The target is an HD domain-containing protein from Acidaminococcus, and the chain used here may be just one of its domains.

Target sequence: MDKLVLAYEVAKKFHEGQKDRAGKPYINHVKFVSDQVLPLGEEYALVGMLHDTLEDTAMDRGTLEQLFGKTVADAVALLTHDKKVPYLDYVRQIKESGNPYAIAVKKADLRNNMDLTRLPEVTEKDRERVEKYRKAYGILSEA

Starting binder, a 64-residue minibinder: SEIERLAAEMIRLHDRVDEAEEEYREAKRRGSPSVEAAERILERLREELREIVDMLAEAARRRR

Predicted complex (target, then binder):
């Protein structure tokens, strides 16, 4: 079994019952992010598939490292937002880490989240979030 | 712990699935009469792996 297929099964079970803002299964979002970074390599796709497991599920870092290794676990940890840290500071921490997996996955995540055409109805709150995400994308794109 | 044990079992079962996939591919390539038995073993191991993933997710949810 391809390790990415295993990561999909793990992510699917850990995100089970979760929905995105459009009311669709959350696994579809993480798979989309994984697919976007897959051309960069398998480890990028593994990080993409698992990137919200520490933030949004009962997964823990030790288990993630045991299953998928230190490279994947470290990148997913960087992608995990400590809610006490302001969002753009968290994004700055990802950029400053220099971790190519975390940076690439966060950029793909932001591109997906900025796509307002996915929503059945666009609110002012949605537009405010997209403006924040555009700033975040700019931070990650700095030389 | 239960979670560490289940994760270790998942890794071992994933290795067994890899071996069963290779055995199935070899039987199929040779046109062996054992191809159906190899396929059944492979599908059983895949189902066991999915069950371990489910058990791991449940154990993780119970732990806080």
């Amino acid at each position: 079994m391809d390790k990415l297929v295993l990561a999909y099964e793990v992510a699917k079970k850990f995100h089970e019952g979760q929905k995105d803002r459009a009311g669709k299964p959350y696994i579809n979002h993480v798979k989309f992010v994984s697919d976007q970074v897959l051309p960069l390599g398998e480890e990028y796709a593994l990080v993409g598939m698992l990137h919200d497991t520490l933030e949004d599920t009962a997964m823990d870092r030790g288990t993630l490292e045991q299953l998928f290794g230190k490279t994947v676990a470290d990148a997913v940890a960087l992608l995990t937002h400590d809610k006490k840290v302001p969002y753009l500071d968290y994004v700055r921490q990802i950029k400053e880490s220099g971790n190519p997996y975390a940076i690439a996955v966060k950029k793909a995540d932001l591109r997906n989240n900025m796509d307002l055409t996915r929503l059945p109805e666009v609110t002012e709150k949605d537009r405010e979030r997209v403006e924040k995400y555009r700033k975040a994308y700019g931070i990650l794109s700095e030389a | 712990s239960e979670i560490e044990r289940l994760a270790a079992e998942m890794i071992r079962l994933h290795d067994r699935v890899d071996e069963a996939e290779e055995e199935y591919r070899e039987a199929k390539r040779r046109g062996s009469p054992s191809v159906e038995a190899a396929e059944r073993i492979l599908e059983r191991l895949r189902e066991e792996l999915r069950e371990i993933v489910d058990m791991l997710a449940e154990a993780a949810r119970r732990r806080r």

The binder lays two helices against the target. Helix 1 runs from target Thr63, Gln66 and Leu67, past Leu6, to the N-terminal Met1. Helix 2 covers target Val10, Lys13 and Phe14 and reaches the loop holding Ala58 and Asp60. The contacts are largely nonpolar, with backbone hydrogen bonds and salt bridges around them.

All structures and effects described here come from computation, not experiment. Each variant is built on, and compared with, the reference: the leading design at that point.

## A7L, H14R and D54F

Given A7L, H14R and D54F, the variant is expected to bind far less well than the reference. In the reference, binder Ala7 sits against target Gln66 and Leu67, His14 hydrogen-bonds to the target Met1 backbone, and Asp54 pairs with target Lys13. Added bulk and the lost acid are plausible causes, but the variant has no reliable placement to inspect.

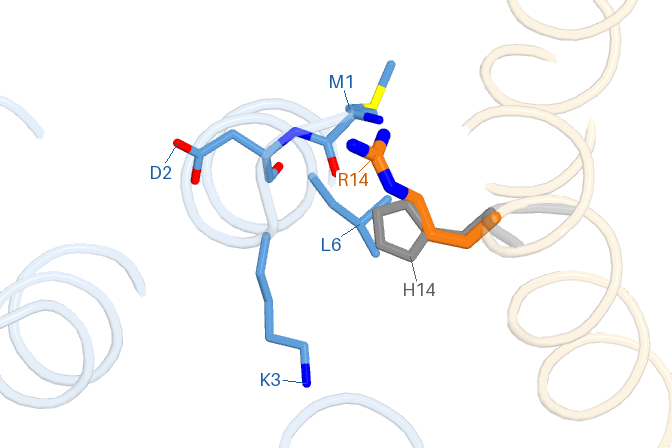
H14R near target Met1, Asp2, Lys3 and Leu6, with the variant laid onto the earlier pose (old side chain gray, new orange, target blue). Dashes in these pictures mark polar contacts in a single prediction; some don't hold up in repeat predictions, and the text doesn't count them.

## A57G and A60V

Should the binder carry A57G and A60V, its predicted affinity falls sharply. On helix 2, Gly57 gives up most of alanine's contact with target Lys13 and Phe14, and glycine also tends to destabilize helices. Val60 still meets target Phe14 and Ala58, but binder Leu56 loses Phe14, suggesting a poorer fit around that ring.

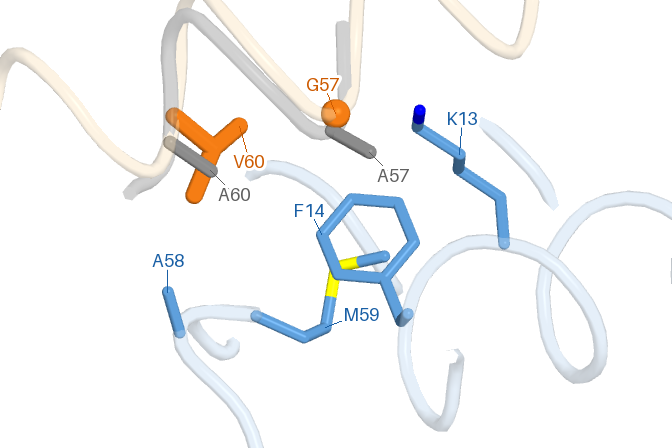
A57G and A60V beside target Lys13, Phe14, Ala58 and Met59.

## V53Y and D54Y

With V53Y and D54Y, the computed verdict on binding is much worse. Large rings replace a compact side chain lying against target Val10 and Lys13 and the acid paired with that lysine. Crowding is a reasonable guess, although no trustworthy pose emerges.

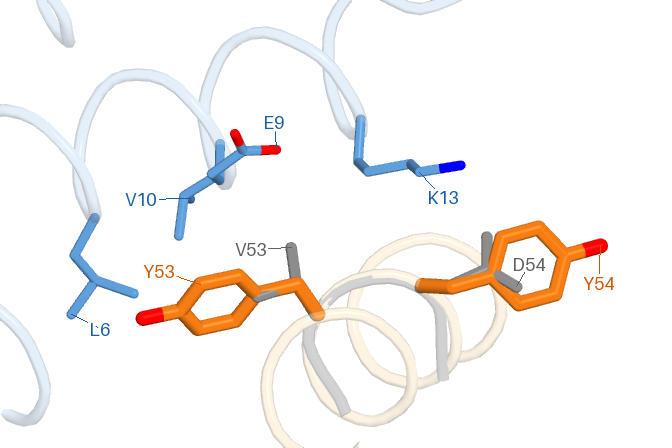
V53Y and D54Y laid onto the earlier pose, near target Leu6, Glu9, Val10 and Lys13.

## A7F and V17M

The binder is changed by A7F and V17M, and a large impairment of binding is predicted. Phe7 still touches target Gln66 and Leu67, but binder Ile11 loses both and Glu4 loses its hydrogen bond to Gln66. The ring may prop helix 1 away. Met17 also gives up valine's contact with target Met1.

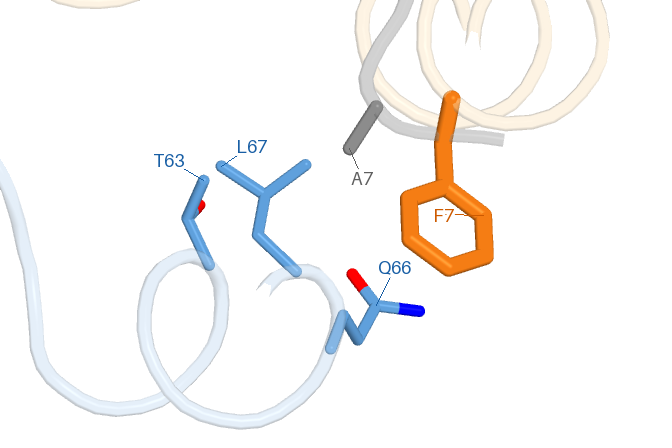
A7F against target Thr63, Gln66 and Leu67.

## D18F and E21L

After D18F and E21L, the binder is expected to lose affinity. Both original acids on helix 1 hydrogen-bond to the target Met1 backbone, which these nonpolar side chains cannot do. Neither replacement finds a lasting contact, and binder His14 loses its bond to Met1 too, so the hold on the N-terminus appears to loosen.

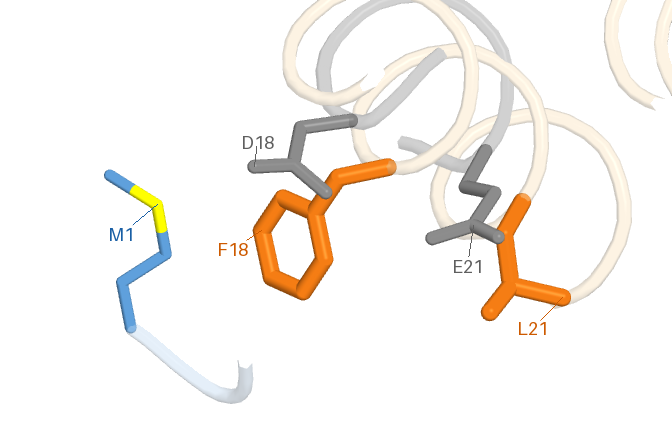
D18F and E21L near target Met1.

## A7N and R63K

A7N and R63K are flagged for a large predicted affinity loss. The binder shifts, with Asn7 leaving target Gln66 and Leu67 to hydrogen-bond with Ala58, Asp60 and Thr63. Binder Lys63 stays positive but does not keep arginine's salt bridge to target Asp60. The new polar contacts apparently fail to replace the original fit.

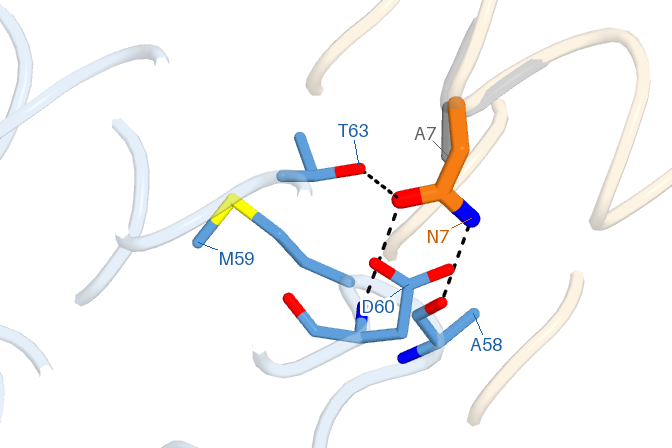
A7N near target Ala58, Met59, Asp60 and Thr63, with the old binder laid onto the new pose.

## A7F and H14P

Given A7F and H14P, the variant is expected to fall far short of the reference. Proline removes the histidine that holds target Met1 and Leu6 and probably distorts helix 1, while position 7 again gains bulk. The placement is too uncertain to separate these effects.

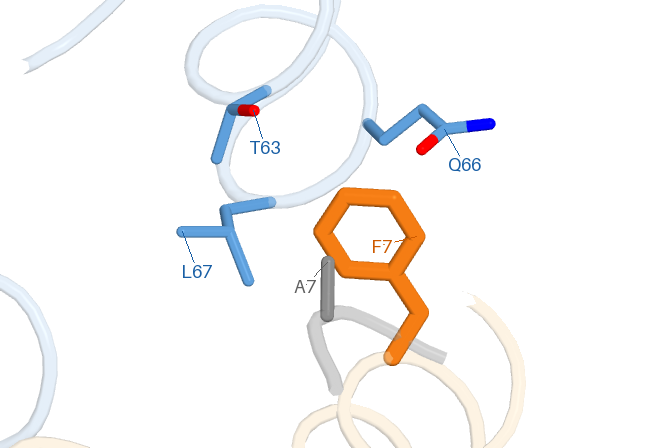
A7F with target Thr63, Gln66 and Leu67.

## L56I and A57E

Should the binder carry L56I and A57E, its modelled affinity drops steeply. Ile56 branches closer to the backbone than leucine and only grazes target Phe14 and Thr63. Glu57 touches target Lys13 and Phe14 without forming a salt bridge, and binder Arg61 loses its hydrogen bond to the Lys13 backbone.

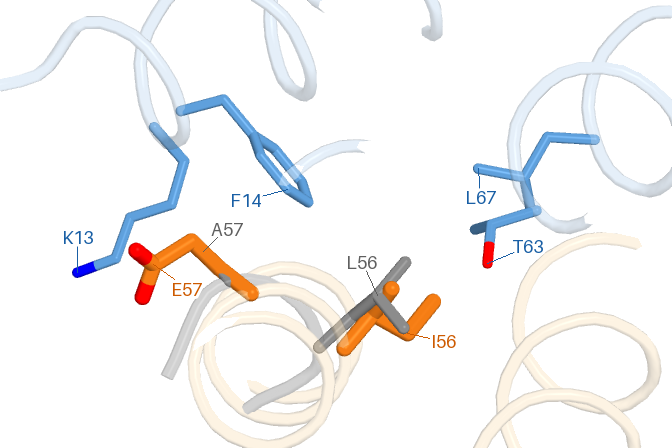
L56I and A57E among target Lys13, Phe14, Thr63 and Leu67.

## V17I and A57D

With V17I and A57D, the predicted verdict on binding is worse. Ile17 preserves the contact with target Met1, and Asp57 those with target Lys13 and Phe14. As with Glu57, however, no salt bridge appears and binder Arg61 loses its backbone bond. An acid seems poorly suited to this spot beside an aromatic ring.

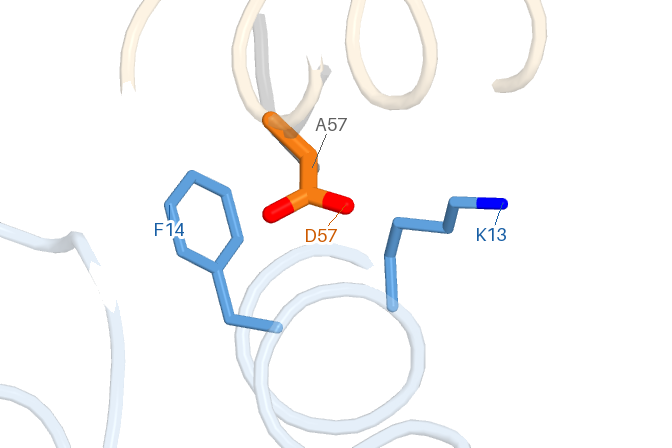
A57D beside target Lys13 and Phe14.

## A8T and D54N

The binder is changed by A8T and D54N, with essentially no net effect on predicted binding. Thr8 on helix 1 adds a hydrogen bond to target Gln66, while Asn54 stays against target Lys13 but loses the salt bridge. The two may cancel, or neither may matter much. The reference is unchanged.

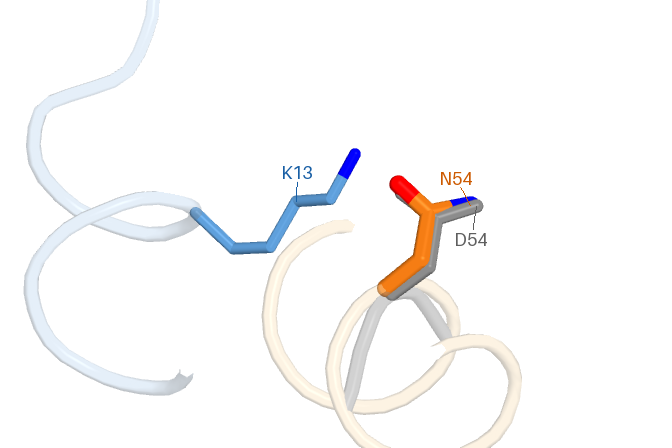
D54N next to target Lys13.

## E4S, H14Y and R64Q

After E4S, H14Y and R64Q, the binder shows a predicted gain in affinity. Tyr14 keeps histidine's contacts with target Met1 and Leu6, and its larger ring also reaches Lys3. Ser4 adds a side-chain hydrogen bond to target Gln66, and the terminal Gln64 touches target Ala58 where arginine had no stable partner. Any of these could contribute, and all three enter the new reference.

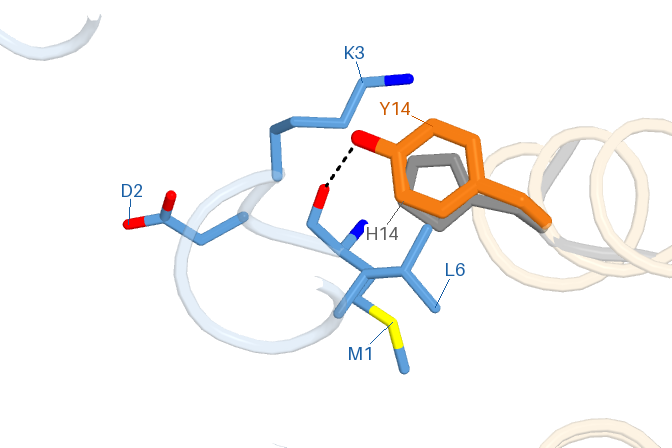
H14Y with target Met1, Asp2, Lys3 and Leu6.

## A7R and M10A

A7R and M10A are flagged for a severe loss of predicted affinity. Arg7 forms a salt bridge with target Asp60 and hydrogen bonds with Thr63 and Gln66, but binder Ser4 loses its bonds to Gln66. Ala10 is too short to cover target Leu6 and Leu67 as methionine does. Polar gains seemingly cannot offset the disrupted packing.

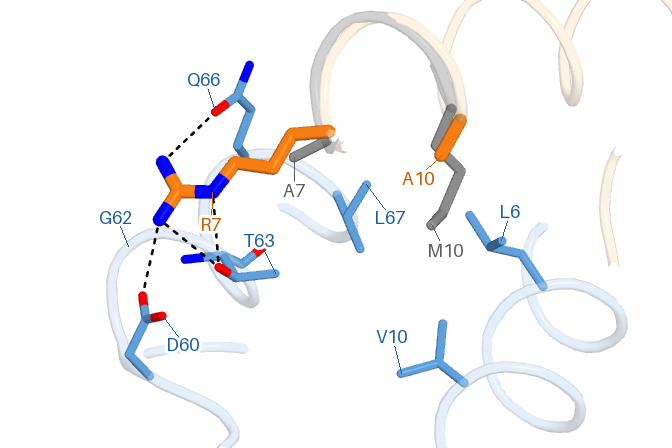
A7R and M10A among target Leu6, Val10, Asp60, Gly62, Thr63, Gln66 and Leu67.

## I3H, V53F and R61F

Given I3H, V53F and R61F, the variant is expected to trail the reference by a wide margin. The replaced residues touch target Thr63, lie against Val10 and Lys13, and bond to the Lys13 backbone, respectively. As with Tyr53, a ring at 53 comes with no dependable pose, though neither variant isolates it.

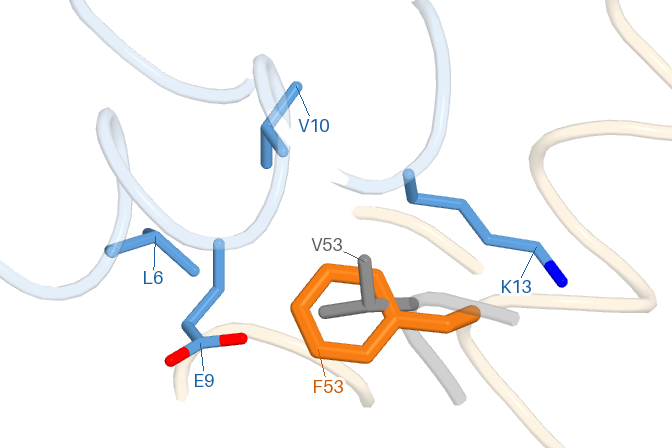
V53F with target Leu6, Glu9, Val10 and Lys13.

## M10L and D18V

Should the binder carry M10L and D18V, its predicted affinity rises. Leu10 covers target Leu6 and Leu67 as methionine does, with a less flexible side chain that may suit the patch better. Val18 trades a hydrogen bond for nonpolar contact with target Met1, and binder Arg50 gains a salt bridge to target Glu9. Both substitutions join the reference.

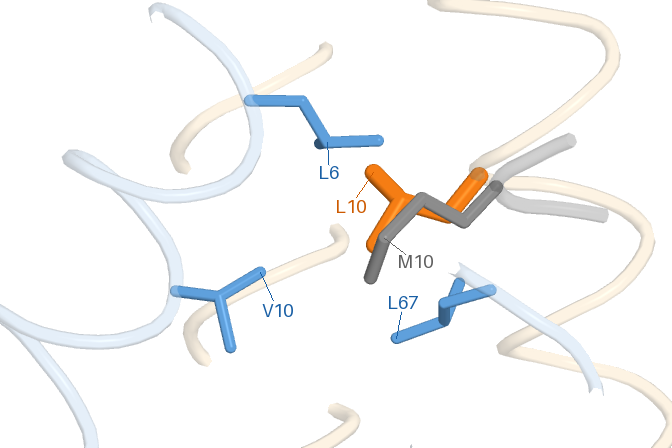
M10L against target Leu6, Val10 and Leu67.

## E47R and V53I

With E47R and V53I, the computed verdict on binding is improved. Ile53 meets target Glu9, Val10 and Lys13 as valine does, perhaps filling the space more fully. Position 47 makes no lasting target contact with either side chain, and binder Arg50 loses its salt bridge, so the contacts do not clearly explain the gain. Both substitutions are carried forward.

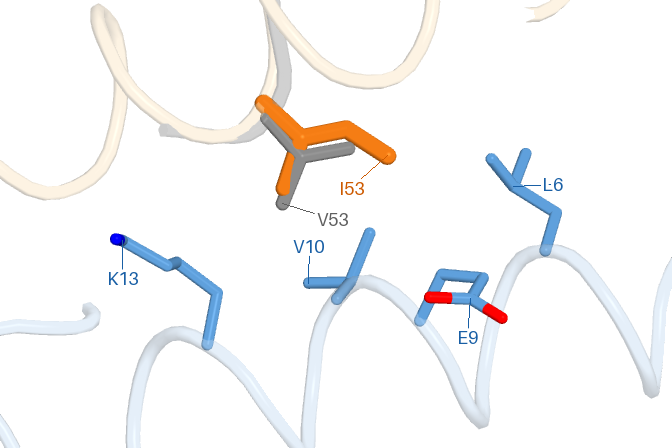
V53I against target Leu6, Glu9, Val10 and Lys13.

## E21L and A60V

The binder is changed by E21L and A60V, and predicted binding is badly impaired. Leu21 again loses target Met1, and binder Tyr14 loses its bonds to the Met1 and Lys3 backbone, gaining one to Asp2. Val60 keeps target Phe14 and Ala58. Each substitution also appears in an earlier setback, but never alone.

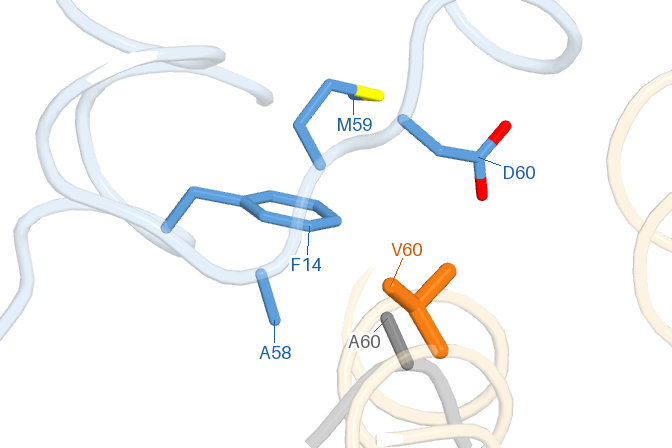
A60V near target Phe14, Ala58, Met59 and Asp60.

## I11F, D54Q and R63V

After I11F, D54Q and R63V, the binder is expected to lose much of its affinity. Phe11 adds bulk beside target Gln66 and Leu67, while Gln54 and Val63 cannot form the salt bridges to target Lys13 and Asp60. No convincing pose is found. Since Asn54 is tolerated alongside Thr8, losing that charge is probably not the whole cause.

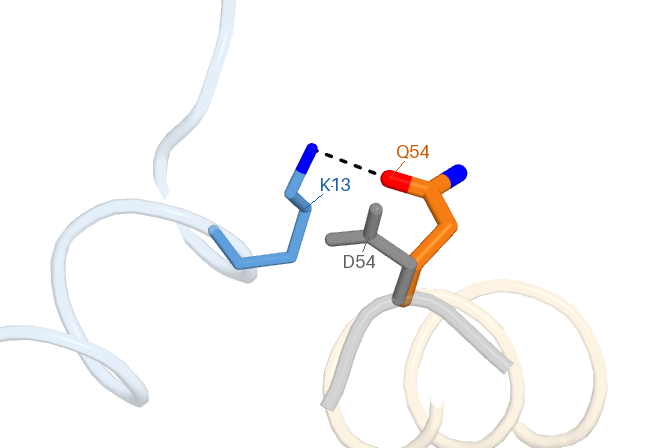
D54Q with target Lys13.

## What the target wants

The best design carries E4S, M10L, H14Y, D18V, E47R, V53I and R64Q. Its interface is modelled with confidence, and it is predicted to bind far better than the start.

Final sequence: SEISRLAAELIRLYDRVVEAEEEYREAKRRGSPSVEAAERILERLRRELREIIDMLAEAARRRQ

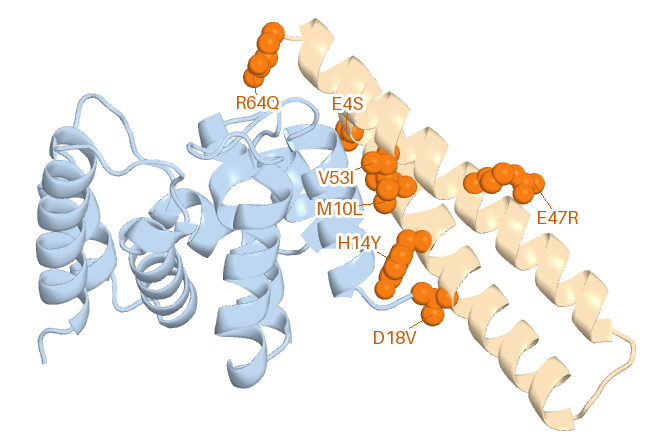
The final complex, with the target pale blue, the binder pale orange and the substituted side chains as orange spheres.

Because substitutions come in groups, individual preferences are inferences. On helix 1, the predictions favor a small Ala7 and aliphatic Leu10 and Ile11 over target Leu6, Gln66 and Leu67, with Ser4 bonding to Gln66. The target's N-terminus suits Tyr14, which both packs and hydrogen-bonds, supported by Val17 and Glu21.

On helix 2, they favor Ile53 against target Val10 and Lys13, and Leu56, Ala57 and Ala60 around target Phe14. Binder Asp54 and Arg61 hold target Lys13, and Arg63 pairs with target Asp60.

The predictions argue against larger side chains at binder positions 7 and 60, rings at 11, 53 and 54, and glycine or acids at 57. They also disfavor shrinking position 10 to alanine or removing Glu21 or Arg63. Modest changes that preserve the close fit fare best, and extra polar contacts do not appear to make up for disturbing it.